The starting design is a 68-residue helical minibinder set against a transport-associated membrane-fusion protein from Legionella cincinnatiensis, of which the sequence here may be a single domain.

Target sequence: MESCCLGYTEVWFTLDIPPKTVMLPVNTLLFRAQGLQVASLDKDDKVVLKSITVRRDFGSKLEIATGVLPGDRIILNPSDGITNGETVRVVS

Starting binder: DQAIFEQQMAVVELLAARPVPIRVMRLHLQLFRQARRAFEAAGISRRQRRRLNRVIRRFRRMYRRAQQ

Modelled complex:
């Protein structure tokens, strides 16, 4: 995995500042007994529920403070009963 | 747990407070109804239920007005 960090100099800071902000549509959210979650997909298209926190609201999208990384695939309109380990068929 | 409810309820209130286009309001309303089902399944106090229902009721009124 290459990154600008290997070129450490000022170039790394320019590419890595501002912190990448994860924005998610509101229809990705799951309210659960364990807390606020989203349903992500691992490399095998299996559901991985991730606990998240919200930083702020931008209307139809939310800025996520913790729990999701840039590049994560997040299910839209997940079913209320979605669980860890379910295999889903991704449609583009 | 009270702390989990407070964190989640804060998000509901945040989303309900901001005016948004009617298409987005529909998504919010669907989400709030899911939140109510989840909170009721987890077991919430009467005070917590009233707080949630009040927010949802206010939002539904705004949605109906925006449709007219």
């Amino acid at each position: 995995m290459e990154s600008c960090c290997l070129g450490y100099t000022e170039v790394w800071f320019t590419l890595d500042i501002p912190p990448k902000t994860v924005m998610l549509p509101v229809n990705t959210l799951l309210f659960r007994a364990q807390g606020l979650q989203v349903a992500s997909l691992d490399k095998d298209d299996k559901v991985v529920l991730k606990s998240i926190t919200v930083r702020r609201d931008f209307g139809s999208k939310l800025e996520i403070a913790t729990g999701v990384l840039p590049g994560d695939r997040i299910i839209l309109n997940p079913s209320d009963g979605i669980t860890n380990g379910e295999t889903v068929r991704v449609v583009s | 747990d009270q702390a989990i409810f407070e964190q989640q309820m804060a998000v509901v209130e945040l989303l309900a407070a901001r005016p948004v286009p009617i298409r987005v309001m529909r998504l919010h309303l669907q989400l709030f109804r899911q939140a109510r089902r989840a909170f009721e399944a987890a077991g919430i106090s009467r005070r917590q239920r009233r707080r949630l229902n009040r927010v949802i009721r206010r939002f539904r009124r705004m949605y109906r007005r925006a449709q007219q």

Every structure and every effect on binding described here is a computational prediction, not a measurement.

The binder's first two helices surround target Phe31 with Gln8, Val12, Leu31, Ala35, Ala38 and Phe39, while its Gln8 and Gln34 hydrogen-bond to the target backbone. Binder Leu15 rests on target Val26 and Leu62, and binder Arg37 forms a salt bridge with target Asp80. All substitutions are in the binder and are made on the parent sequence, meaning the best design so far.

## Design 1: positions 4 and 31

Ile4→Val shortens a side chain lying against target Gln34, and Leu31→Phe enlarges one touching target Leu29 and Phe31. If both are made, binding is likely to be much poorer. The binder cannot be placed reliably; the rigid ring may crowd the interface, though either substitution could be responsible. Neither is kept.

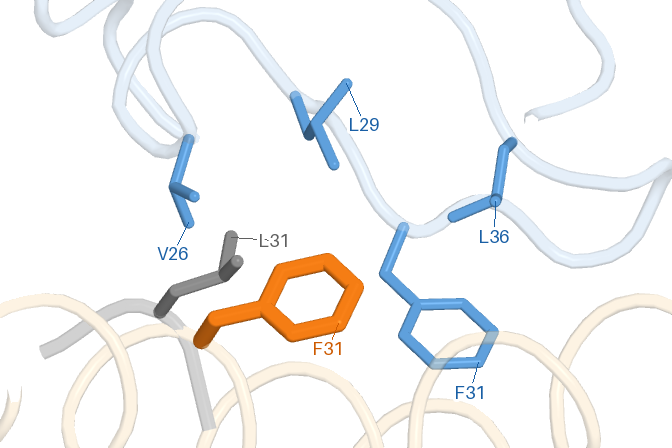
Leu31→Phe near target Val26, Leu29, Phe31 and Leu36, with the old side chain gray, the new one orange and target residues blue. These views use one predicted model apiece and draw its polar contacts as dashes; the text follows the consensus of the predictions, so the two can differ.

## Design 2: positions 34 and 42

Gln34→Asn alters a hydrogen-bond partner of the target Phe31 backbone, and Ala42→Leu a contact with target Ala33. In this variant, the binder's predicted hold is weaker, so the parent sequence stands. Asn34 lies against target Asp80, perhaps too short to reach the backbone, and Leu42 only grazes target Ala33. Several first-helix contacts also disappear.

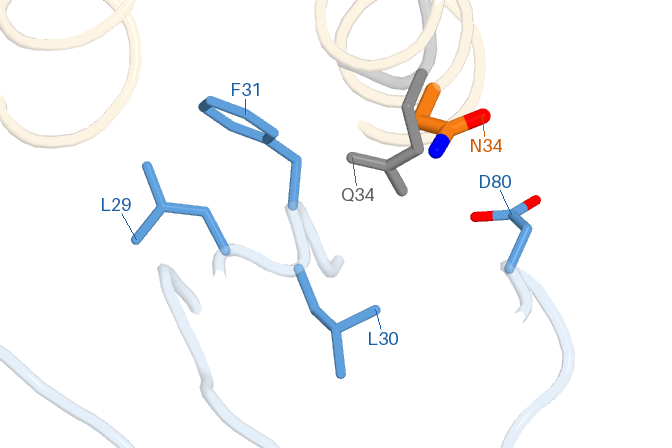
Gln34→Asn with target Leu29, Leu30, Phe31 and Asp80.

## Design 3: positions 27 and 31

Leu27→Tyr changes a residue skimming target Val26 and Asn27, while Leu31→Phe again replaces the leucine on target Leu29 and Phe31. The pair is predicted to destabilize the complex severely and is dropped. No dependable arrangement emerges. Sharing Leu31→Phe with design 1 casts suspicion on that substitution without isolating it.

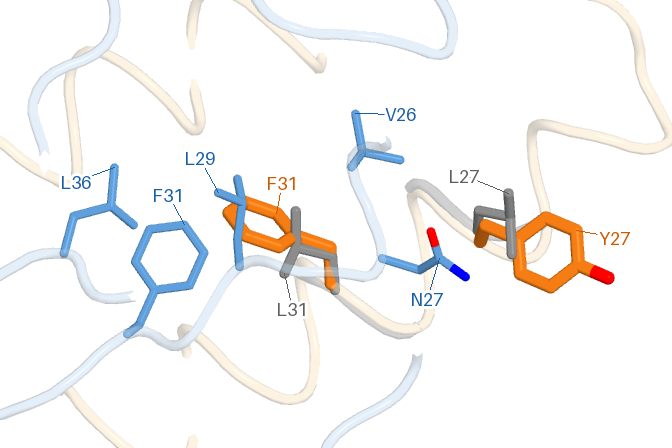
Leu31→Phe and Leu27→Tyr, overlaid on the earlier pose, with target Val26, Asn27, Leu29 and Phe31.

## Design 4: position 28

His28→Phe exchanges the ring resting on target Val26. With this substitution, binding is likely to be poorer, and histidine stays. Phe28 still meets the same valine, so the contacts do not explain the decline. The site may prefer a side chain with a polar group.

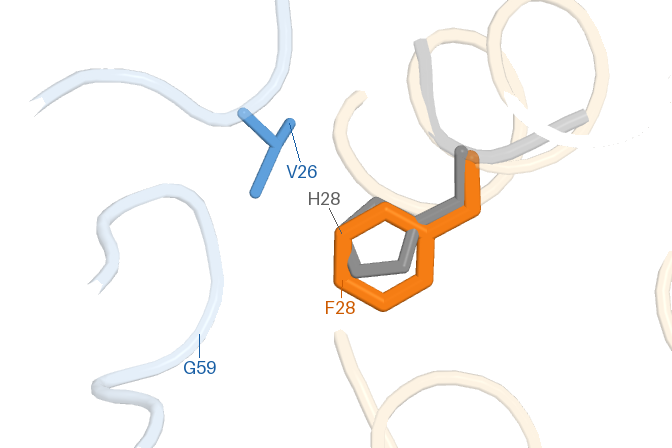
His28→Phe beside target Val26 and Gly59.

## Design 5: position 39

Phe39→Tyr adds a hydroxyl to a ring in contact with target Phe31. The modelled hold on the target is much weaker, and the parent sequence is retained. Tyr39 hardly reaches that phenylalanine, and binder Leu15 leaves target Leu62. Burying a hydroxyl is costly, which may push the ring out of the hydrophobic cluster.

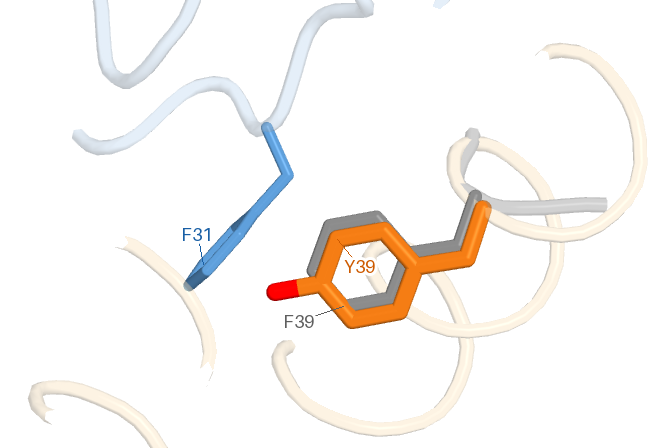
Phe39→Tyr beside target Phe31.

## Design 6: position 15

Leu15→Arg puts a positive charge where leucine covers target Val26 and Leu62. The computed outcome is a greatly destabilized complex, so leucine stays. The binder finds no convincing position, plausibly because a long, charged side chain suits this nonpolar patch poorly.

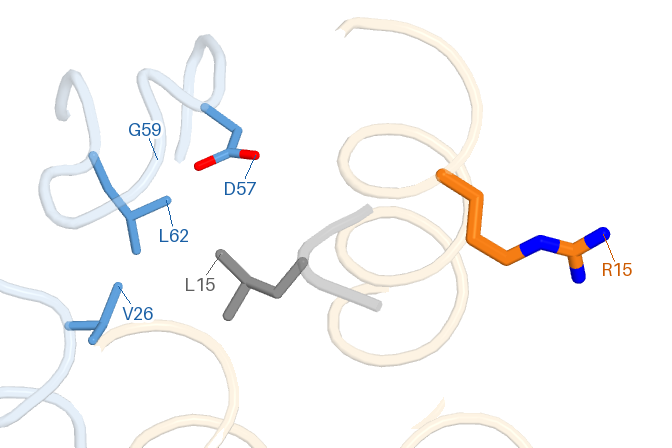
Leu15→Arg, overlaid on the earlier pose, with target Val26, Asp57, Gly59 and Leu62.

## Design 7: positions 27 and 34

Leu27→Ile reshapes a marginal contact with target Val26 and Asn27, and Gln34→Phe replaces the residue bonded to the target Phe31 backbone. If both are made, poorer binding is expected, and neither is kept. Ile27 now meets target Asn27, and Phe34 meets target Asp80. As in design 2, added packing may fail to repay a lost hydrogen bond.

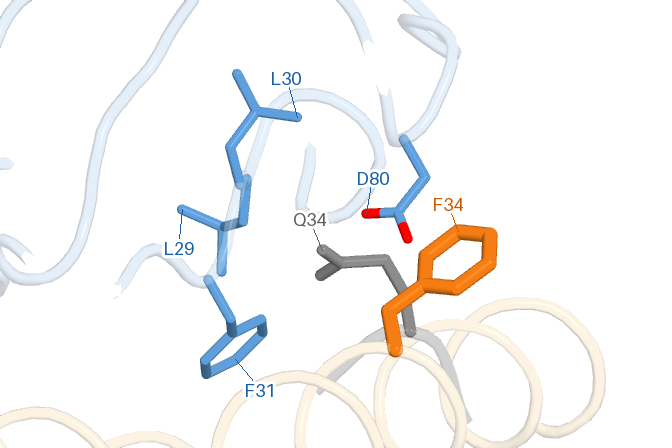
Gln34→Phe with target Leu29, Leu30, Phe31 and Asp80.

## Design 8: position 8

Gln8→Asn shortens a residue that touches target Phe31, Gly35 and Leu36 and bonds to the backbone of target Arg32 and Gly35. The variant's predicted hold is weaker, so glutamine remains. Asn8 bonds to the target Leu36 backbone instead, suggesting that glutamine's extra methylene positions the amide better along this loop.

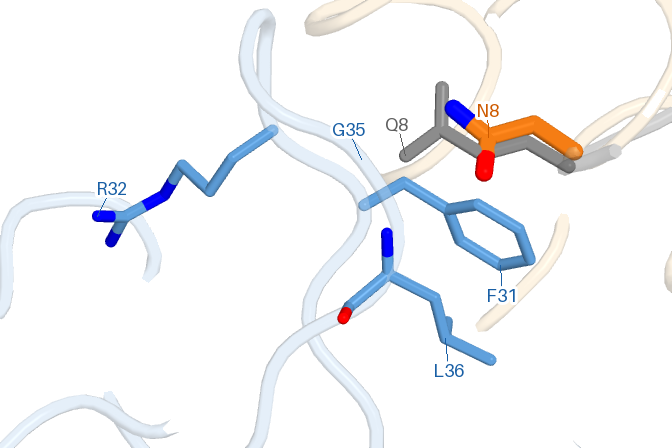
Gln8→Asn with target Phe31, Arg32, Gly35 and Leu36.

## Design 9: position 15

Leu15→Asp brings a negative charge to the contact with target Val26 and Leu62. It is predicted to destabilize the complex sharply and is discarded. No reliable pose results. Repulsion from target Asp57 may contribute, but since arginine also fares badly, lost hydrophobic packing is the simpler explanation.

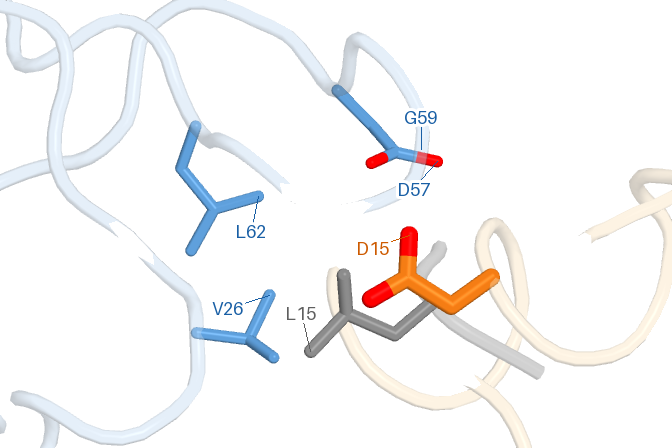
Leu15→Asp, overlaid on the earlier pose, with target Val26, Asp57, Gly59 and Leu62.

## Design 10: positions 20 and 59

Val20→Gln changes a loop residue lying on target Gly59, and Phe59→Tyr a third-helix residue with no consistent target contact. If both are made, binding is likely to be better, and this becomes the parent sequence. Gln20 only brushes target Asp57 and Gly59, while binder Tyr59 stays off the interface. Binder Ile4, Leu15 and Val24 gain contacts with target Ala33, Asp57 and Gly59 respectively, although Leu15 loses target Leu62. The binder may settle differently, but neither substitution can be credited alone.

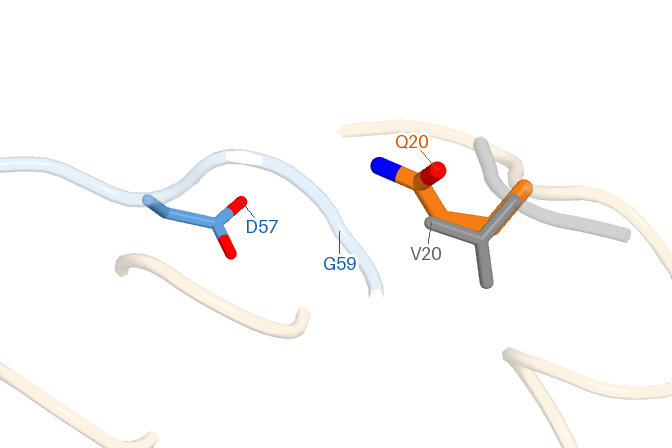
Val20→Gln beside target Asp57 and Gly59.

## Design 11: positions 1 and 41

Asp1→Ser and Ala41→Arg replace residues that make no lasting contact with the target. The computed hold is stronger, and both are carried forward. Ser1 remains free and Arg41 just reaches target Asp80; binder Gln34 gains target Leu30, while binder Ile4 loses target Ala33. Both substitutions make the binder more positive, which may suit the aspartates at this site.

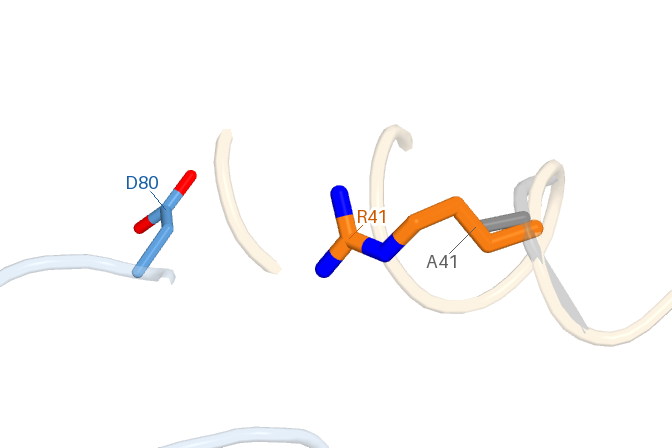
Ala41→Arg beside target Asp80.

## Design 12: positions 35 and 37

Ala35→Tyr enlarges a small residue against target Phe31, and Arg37→Asn removes the charge paired with target Asp80. The predicted outcome is a far less stable complex, so the parent sequence stands. With no trustworthy pose, crowding by tyrosine and loss of the salt bridge both remain possible causes.

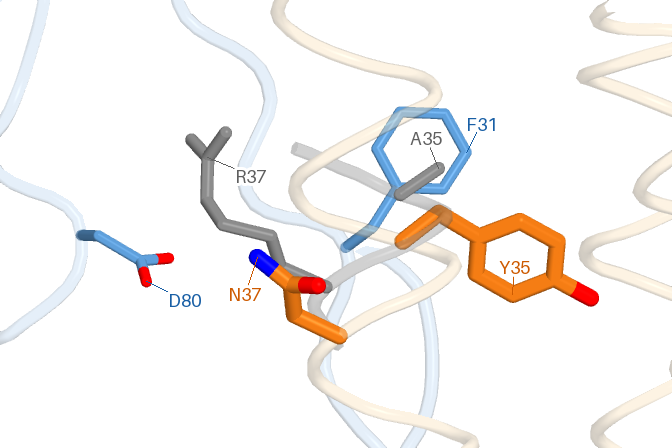
Ala35→Tyr and Arg37→Asn with target Phe31 and Asp80.

## Design 13: positions 20 and 38

Gln20→Arg changes the loop residue brushing target Asp57 and Gly59, and Ala38→Met extends a side chain on target Phe31. With both, binding is likely to be comparable, and neither is adopted. Arg20 forms a salt bridge with target Asp57 and Met38 adds contact with target Arg32, but binder Phe39 loses target Phe31. The gains and the loss may cancel.

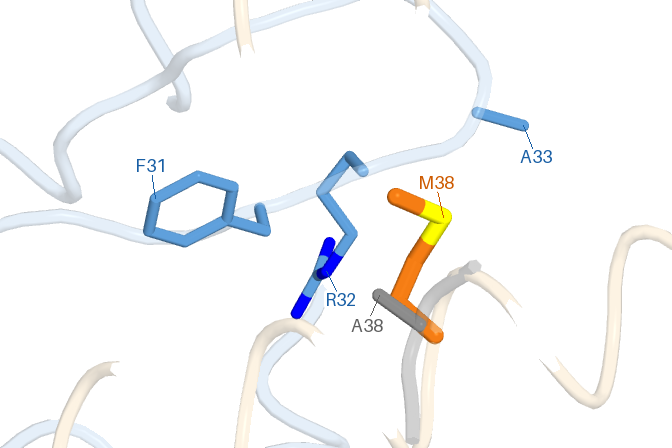
Ala38→Met with target Phe31, Arg32 and Ala33.

## Design 14: positions 14 and 31

Leu14→Asn alters a contact with target Asp57, and Leu31→Trp the contact with target Leu29 and Phe31. The variant's hold is predicted to be far weaker, and it is set aside. Trp31 keeps the leucine's partners, adds target Val26 and bonds to the backbone of target Val26 and Leu29. However, Asn14 scarcely reaches target Asp57, and binder Val11 loses target Leu36 and Val54. The bulky indole may gain its contacts by displacing the first helix, though Asn14 could also loosen it.

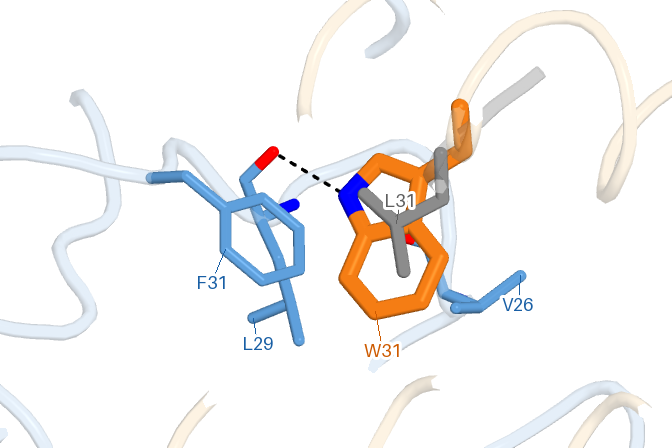
Leu31→Trp with target Val26, Leu29 and Phe31.

## Design 15: position 28

His28→Lys replaces a residue that, in the current parent sequence, touches target Val26 and bonds to the target Gly59 backbone. The substitution is predicted to stabilize the complex and is carried forward. Lys28 keeps the valine contact and trades the hydrogen bond for a salt bridge with target Asp57, while binder Leu15 picks up contact with target Val26. Lysine probably suits this spot because its hydrocarbon stem packs while its tip pairs with the acid; phenylalanine offers only the packing.

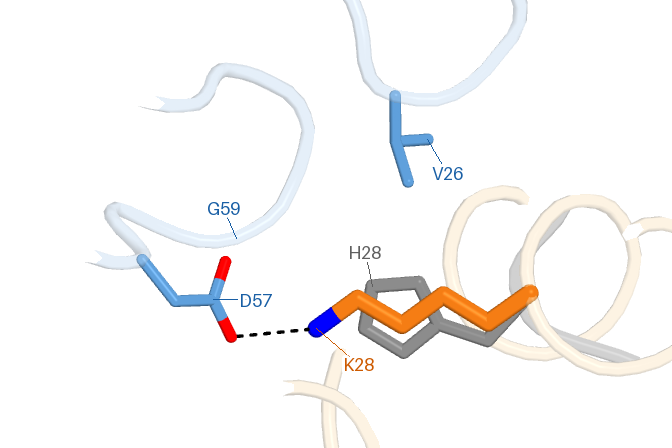
His28→Lys with target Val26, Asp57 and Gly59.

## Design 16: positions 27 and 31

Leu27→Gly removes a side chain now resting on target Val26, and Leu31→Gly the one on target Leu29 and Phe31. If both are made, binding is likely to be poorer, so the leucines stay. The glycines make only faint contact, and binder Gln8 and Gln34 lose their bonds to target Gly35 and Leu29 respectively. Lost packing and a more flexible helix could both contribute.

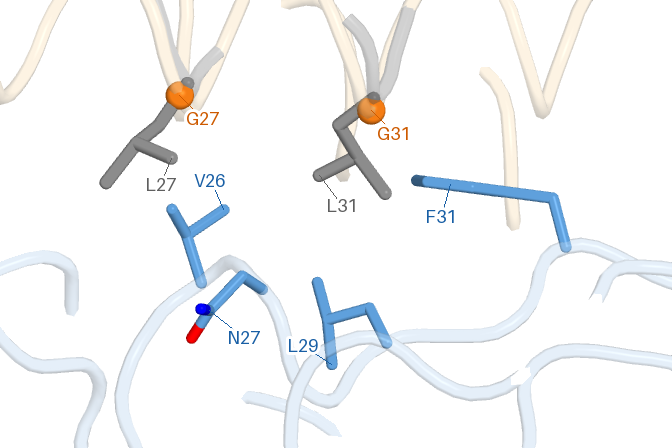
Leu31→Gly and Leu27→Gly with target Val26, Asn27, Leu29 and Phe31.

## Design 17: positions 31 and 38

Leu31→Tyr and Ala38→Trp enlarge neighbors of target Phe31, the first also touching target Leu29. The modelled hold is much weaker, and the pair is dropped. Tyr31 adds target Leu36, while Trp38 reaches target Arg32 and bonds to the target Phe31 backbone. Yet binder Ile4, Val12 and Leu14 all lose contacts. As in design 14, bulk on the second helix may lever the first away.

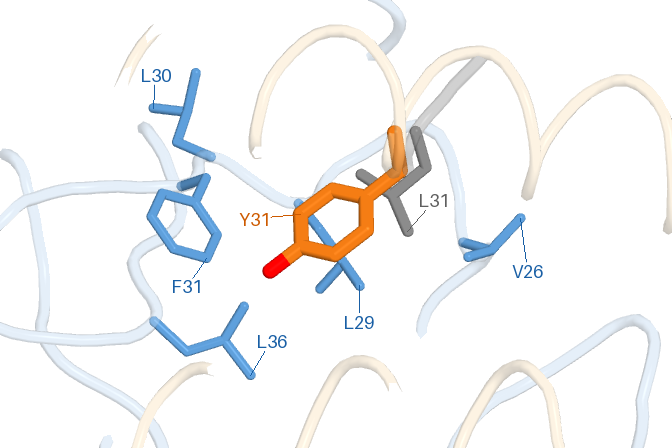
Leu31→Tyr with target Val26, Leu29, Phe31 and Leu36.

## Design 18: positions 4 and 7

Ile4→Leu changes the contact with target Gln34, and Gln7→His a residue grazing target Thr53. The predicted stability of the complex is essentially unchanged, and the parent sequence stays. Leu4 keeps its partner and His7 lies against target Leu36 and Thr53. Lost hydrogen bonds to the backbone of target Gly35 and Leu29 may offset that packing.

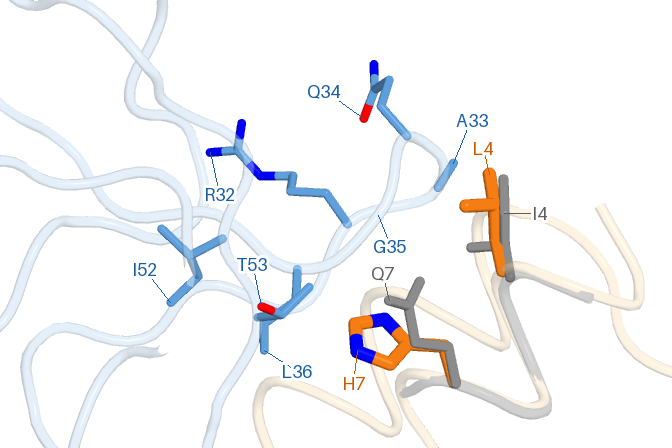
Ile4→Leu and Gln7→His with target Gln34, Leu36 and Thr53.

## Design 19: position 30

Gln30→Arg adds charge at a position with no regular target contact. If it is made, binding is expected to be comparable, so it is not adopted. Arg30 merely skims target Asn77, and the same backbone bonds lapse as in design 18. Positive charge may offer little here without an acidic partner.

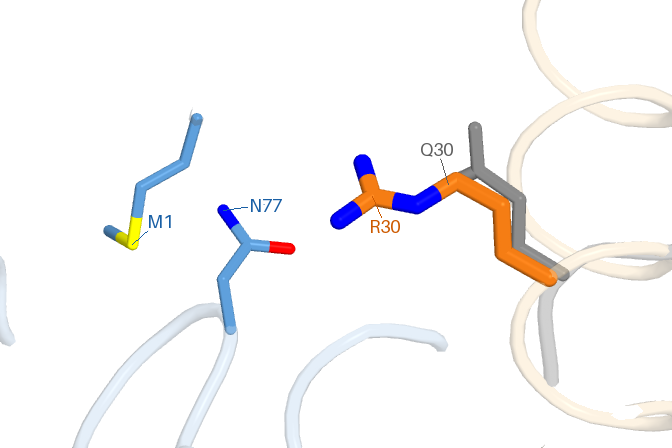
Gln30→Arg with target Met1 and Asn77.

## What the target favors

The best overall is design 15, predicted to bind far better than the start. It carries Asp1→Ser, Val20→Gln, His28→Lys, Ala41→Arg and Phe59→Tyr.

Final binder: SQAIFEQQMAVVELLAARPQPIRVMRLKLQLFRQARRAFERAGISRRQRRRLNRVIRRYRRMYRRAQQ

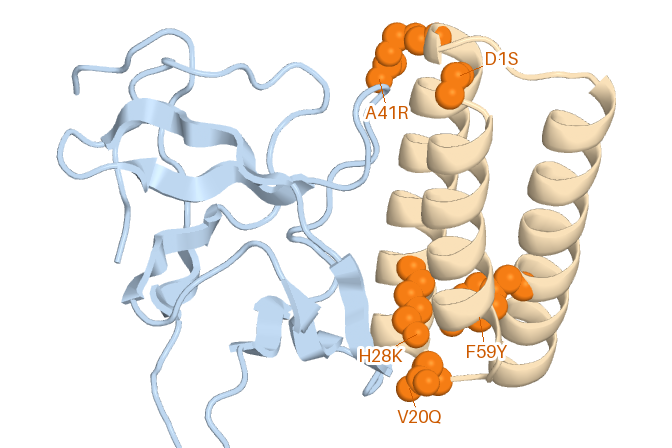
The final complex, with the target pale blue, the binder pale orange and side chains that differ from the start as orange spheres.

The predictions favor a closely fitted hydrophobic surround for target Phe31, built from binder Val12, Leu31, Ala35, Ala38 and Phe39, with binder Leu15 covering target Val26 and Leu62. They also favor glutamine at binder positions 8 and 34 for bonding to the target's loop backbone, although only position 8 is tested alone.

Around that center, they favor positive side chains within reach of target aspartates. In the final model, binder Lys28 pairs with target Asp57, and binder Arg37 and Arg41 with target Asp80. Of these, only the lysine's benefit is isolated.

On the binder, the predictions argue against charge at 15, tyrosine at 39, phenylalanine at 28 and shortening the interface glutamines. Every design with an aromatic residue at 31 fares far worse, though always alongside another substitution, so leucine is the best-supported choice there. Above all, they disfavor bulk that adds local contacts while the first helix loses its own.